Client: The target is an RNA-binding protein from Clostridiaceae bacterium: MTSFVHDIRPGMVVRSVAGHDKNSSYLVLQTAADRVWLCDGSSRPVSKLKLKNVRHVRIVDPDEQTEFLEDLQKLGDDGQKNARIRQLLSPYNLKHPLNPARNEGGT

The starting minibinder is: PPLSARAIVDQIADIVAPLGPGAGGDPDETDMDRMVRLLQKRKDISPELLAAIIAINKDPNASQVEKFRRILAAADAEDAQ

Predicted complex (target, then binder):
Amino acid sequence: MTSFVHDIRPGMVVRSVAGHDKNSSYLVLQTAADRVWLCDGSSRPVSKLKLKNVRHVRIVDPDEQTEFLEDLQKLGDDGQKNARIRQLLSPYNLKHPLNPARNEGGT
Amino acid sequence: PPLSARAIVDQIADIVAPLGPGAGGDPDETDMDRMVRLLQKRKDISPELLAAIIAINKDPNASQVEKFRRILAAADAEDAQ
């Protein structure tokens, strides 16, 4: 009997919750058993997917992005694929404070 | 107690997870290549399983995910014996 607490599928956006890449966001490209193969279009391009355990990621966007994945397959160049993935992930990577220090009139 | 074949593969996959691109000096090395290289250094993996894993990783027509699935299946088959 298989547990379904880790229902991660290709096309979803996930965030790492452990390791040096904690809080990094990735597109899930493939899954196998309790592992996910992740891409961010930058340090982990489509040619060098990051392998992680499902327990070390959390779903940030459960939309499987099926049309986006189909569009990626039509691109003939890895650089184009990586650029599109970076654009997809940009909103999720902007959740970190950009400038937490502010000009304040009093201490 | 001794680790099952599946547990050995799982441990190595977890060791690879924190490694950045180009760790180990080869910028073209994939996480699958790193897994296989580290598995070759293990002393508690059967020679038959290791040979199968090496052969699976050499398949030029298999994706990284297909290689991983076949490696897990090989480990599970050994554990079932």

Consultant: None of these binders has been made or tested; the structures and binding effects are all predictions.

Client: Binder R69, in helix 4, packs against target A32 and hydrogen-bonds to the backbone of target T31. What does R69M do?

Consultant: It is predicted to be harmless, with no real gain, so R69 stays. Methionine keeps the A32 contact but loses the hydrogen bond, which suggests that bond is dispensable.

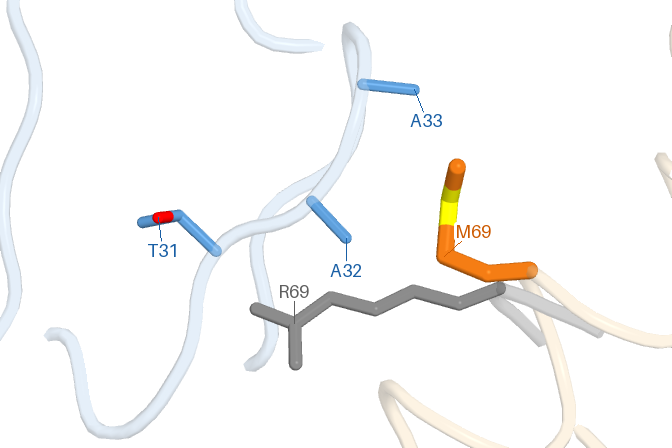
R69M near target T31, A32 and A33, with the old side chain gray, the new one orange and target residues blue. Only one of the repeated predictions is pictured each time, with dashes for its possible hydrogen bonds; the discussion ignores those that don't recur across predictions.

Client: What about L19G with R34F? The loop backbone at binder L19 hydrogen-bonds to target R44 and K50, while binder R34, in helix 2, sits near the like-charged R44.

Consultant: Predicted affinity hardly moves, and neither is kept. G19 only grazes the target, F34 finds no lasting contact, and several binder links to K50 disappear. Relieved charge repulsion and a new hydrogen bond from binder D14 to target N53 may offset those losses.

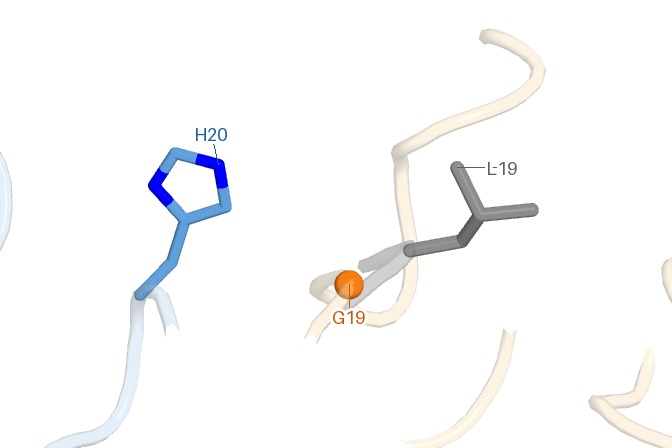
L19G beside target H20.

Client: Binder F68, in helix 4, lies against target R35 and W37. How does F68Y fare?

Consultant: This substitution is expected to enhance affinity, and the mutant becomes the best design so far. Tyrosine preserves the ring's packing and adds a hydrogen bond to R35, a plausible source of the gain.

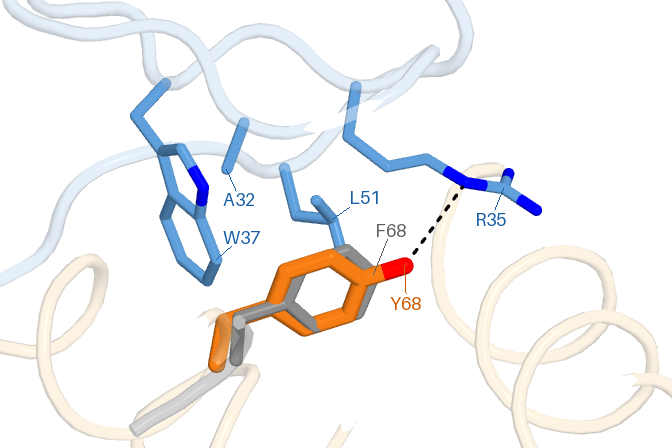
F68Y among target A32, R35, W37 and L51.

Client: In the same helix, binder L72 just brushes target A33. What happens with L72F?

Consultant: It is predicted to destabilize the complex severely, so leucine stays. No reliable binding arrangement emerges, leaving the cause uncertain, though the ring may be too bulky.

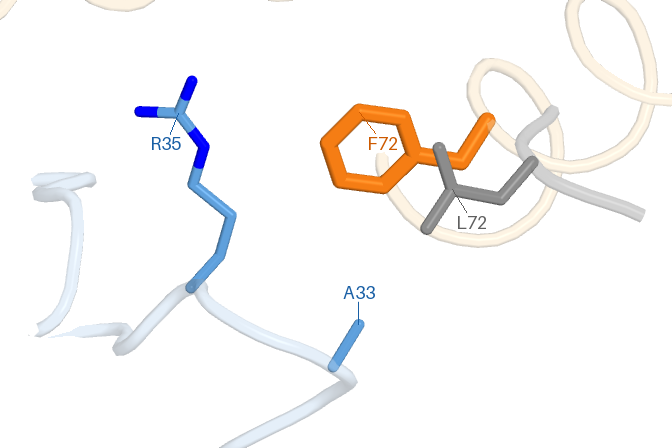
L72F near target A33 and R35.

Client: And T30L, in a binder loop where threonine makes marginal contact with target S47?

Consultant: That is expected to reduce affinity sharply and is dropped. The mutant's placement is uncertain, and so faint an original contact explains little. Threonine might help shape the start of helix 2.

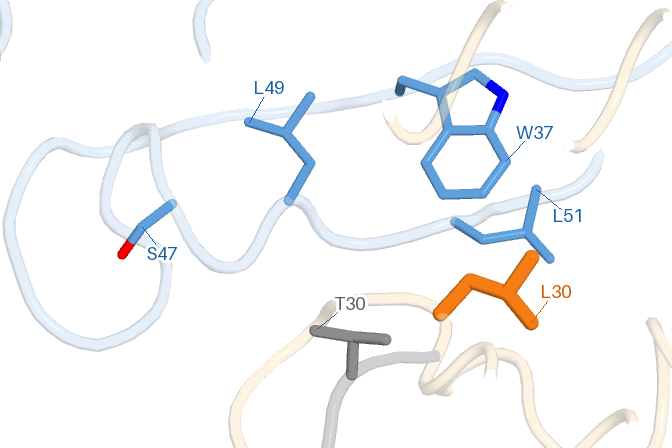
T30L, laid onto the earlier design's pose, with target W37, S47, L49 and L51.

Client: Binder D31, in helix 2, forms salt bridges with target R44 and K50, packs against target L51 and hydrogen-bonds to its backbone. What comes of D31M?

Consultant: Methionine is predicted to be very harmful, and D31 remains. There is no dependable model of this complex, but an uncharged side chain cannot replace those salt bridges.

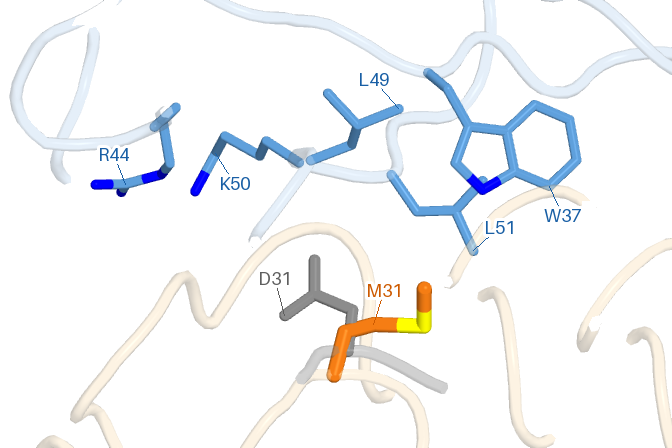
D31M with target W37, R44, L49, K50 and L51.

Client: Binder Q64, in helix 4, rests on target W37. What about Q64M?

Consultant: It is predicted to weaken binding, so glutamine stays. Methionine still rests on W37, and the contacts don't explain the loss. Glutamine's polar tip may suit these surroundings better.

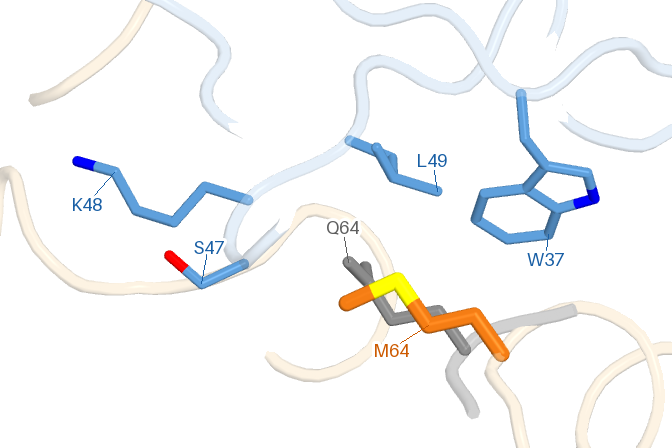
Q64M beside target W37, S47, K48 and L49.

Client: What if D31T replaces the binder aspartate that engages target R44, K50 and L51?

Consultant: Threonine is expected to reduce affinity greatly and is rejected, with no trustworthy pose to inspect. Since a small polar residue fares poorly too, the carboxylate probably matters.

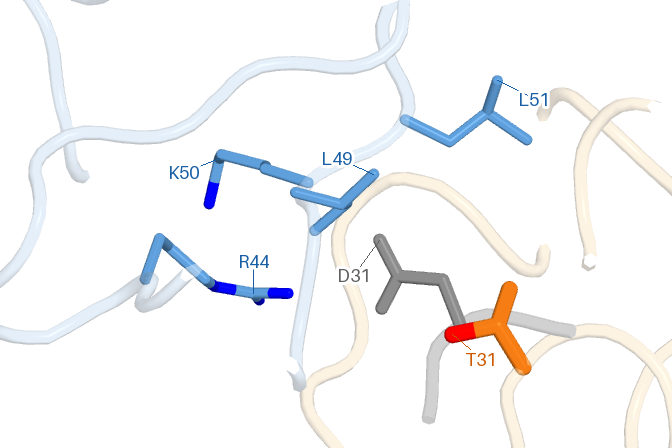
D31T with target R44, L49, K50 and L51.

Client: How about R6V with R69Y? Binder R6, in helix 1, skims target A33, and binder R69 packs against target A32.

Consultant: Together they are predicted to destabilize the complex badly, so both arginines stay. The binder's position is unresolved, and neither substitution can be singled out, although methionine's result suggests position 69 does not require a charge.

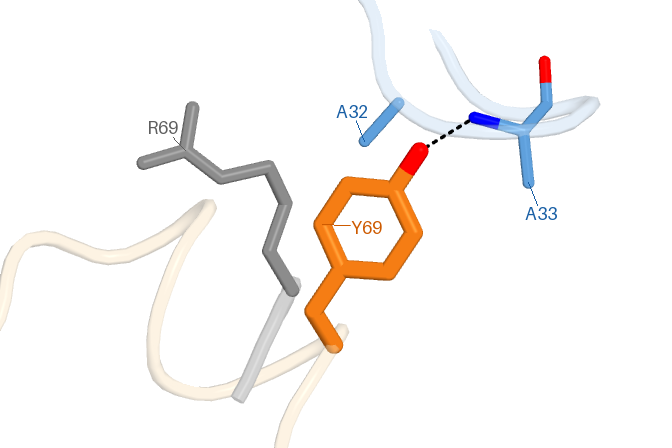
R69Y near target A32 and A33.

Client: And R6N with G20Q? R6 has that slight contact with target A33, while binder G20, in a loop, grazes target H20 and R44.

Consultant: This pair is predicted to weaken binding drastically and is discarded. No convincing complex emerges. Glutamine might distort the loop, but losing R6 could also be responsible.

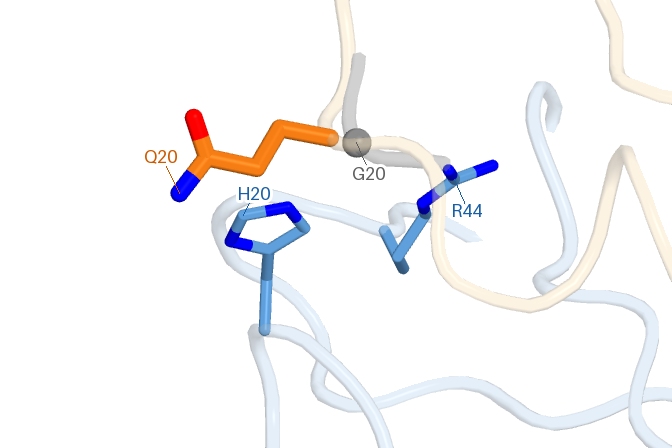
G20Q beside target H20 and R44.

Client: In helix 1, the backbone of binder D10 hydrogen-bonds to target R35. What does D10I do?

Consultant: It is expected to reduce affinity steeply, so D10 stays. Without a credible pose I can only infer that an acidic residue suits the neighborhood of R35 better than a branched hydrophobic one.

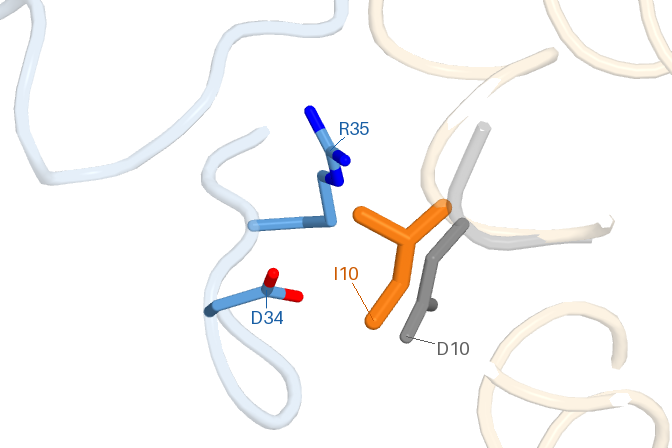
D10I near target D34 and R35.

Client: Binder M35, in helix 2, lightly contacts target L51. How does M35R fare?

Consultant: Arginine is predicted to be highly harmful and is not kept. The binding geometry is uncertain, but a positive charge may be unwelcome beside a leucine on this basic surface.

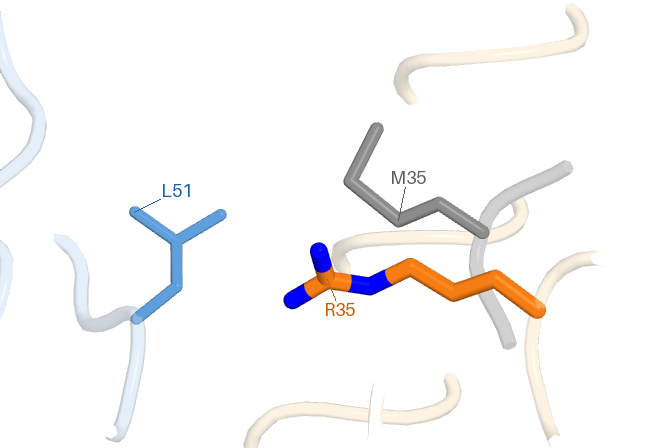
M35R beside target L51.

Client: Binder A17, at the end of helix 1, hydrogen-bonds through its backbone to target K50. What about A17D?

Consultant: It is predicted to strengthen binding greatly, giving a new best design so far, with Y68 retained. D17 keeps the K50 bond and gains a salt bridge and a backbone hydrogen bond to target K52. It also packs against target K52 and H56, and hydrogen-bonds to H56 and the backbone of target N53. The carboxylate apparently satisfies a polar patch that alanine leaves unused. Elsewhere, binder Q64 gains a hydrogen bond to the target's S47 backbone, while Y68 loses its bond to target R35.

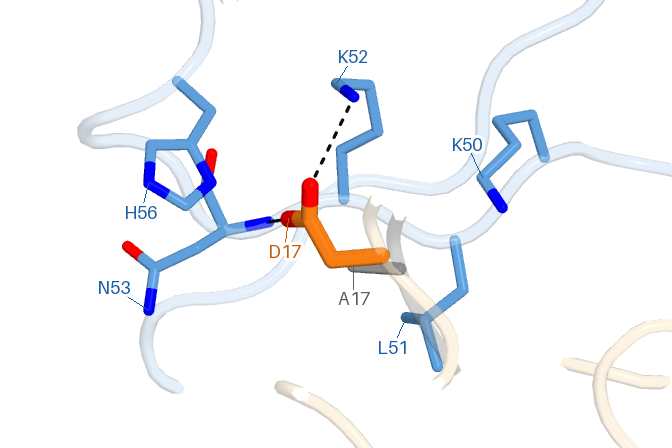
A17D among target K50, L51, K52, N53 and H56.

Client: What happens with E29D plus D31W? Binder E29, in a loop, hardly reaches target K48, while binder D31 engages target R44, K50 and L51.

Consultant: The combination is predicted to destabilize the complex severely, and both are dropped. No pose is reliable. Losing D31's carboxylate is the likelier cause, given its other replacements, but E29D is never assessed alone.

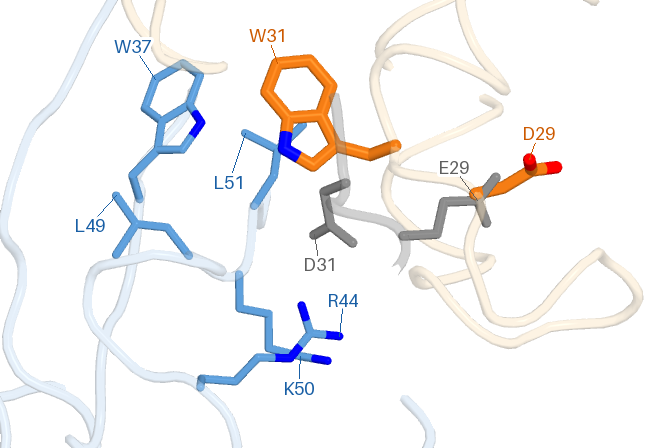
D31W and E29D, with target W37, R44, L49, K50 and L51.

Client: And L19E with M32I? The backbone of binder L19 bonds to target R44 and K50, and binder M32, in helix 2, packs against target W37.

Consultant: The pair is expected to enhance affinity, and both join the best design so far. The new residues keep the old contacts. Binder Q64 now packs against target L49 and hydrogen-bonds to its backbone, and binder R34 no longer sits close to target R44. Glutamate may suit the basic surface, or isoleucine may seat the binder better; their contributions cannot be separated.

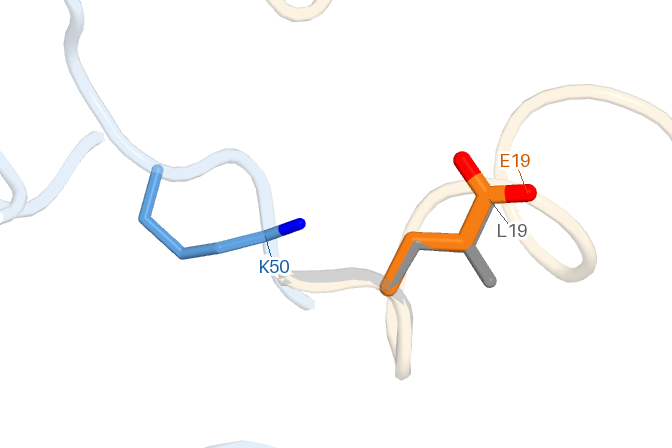
L19E beside target K50.

Client: What does G20Y do to the binder glycine that grazes target H20 and R44?

Consultant: It is predicted to weaken binding substantially, so glycine stays. Tyrosine makes no stable target contact, and binder V16 and D17 lose their backbone bonds to target K50, as does D17 to target K52. Hydrogen bonds gained from binder D14 to target N53 and binder Y68 to target R35 evidently don't compensate. The loop may need glycine's small size or backbone freedom, which also fits the G20Q mutant.

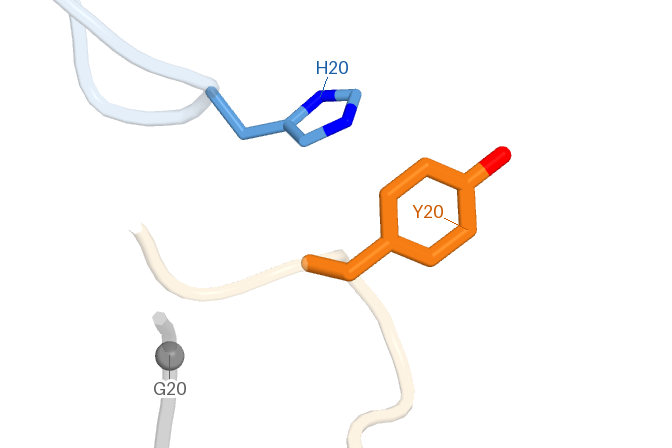
G20Y near target H20, with the old binder laid onto the new pose.

Client: Which design is best overall?

Consultant: The one carrying A17D, L19E, M32I and F68Y, which has a confidently modelled interface and is predicted to bind far more strongly than the start: PPLSARAIVDQIADIVDPEGPGAGGDPDETDIDRMVRLLQKRKDISPELLAAIIAINKDPNASQVEKYRRILAAADAEDAQ

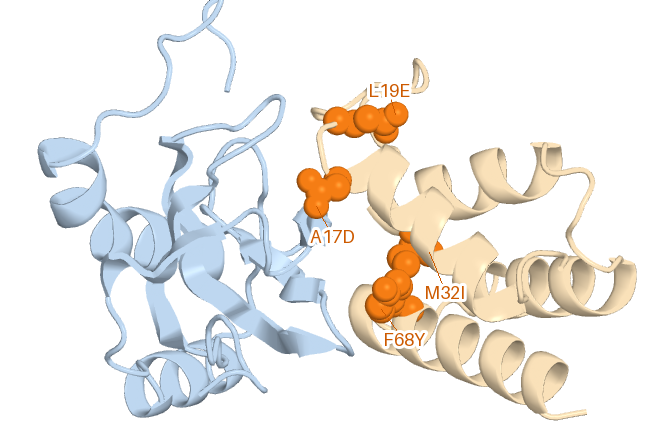
The whole final complex, with the target pale blue, the binder pale orange and side chains differing from the start as orange spheres.

Client: So what does this target want from a binder?

Consultant: The predictions favor acidic side chains facing its basic residues: binder D17 at target K52 and H56, binder D31 at target R44 and K50, and binder D10 and D14 near target R35. Binder positions 16, 17 and 19 supply backbone bonds to K50, apparently helped by glycine at 20. Around target W37, they favor hydrophobic packing from binder I32 and V65, tyrosine at 68, and glutamine at 64, which also reaches the target backbone.

They argue against removing the carboxylates at binder positions 10 and 31, enlarging G20 or putting a positive charge at 35. Even lightly contacting positions deserve caution, since T30L and L72F both carry large predicted costs.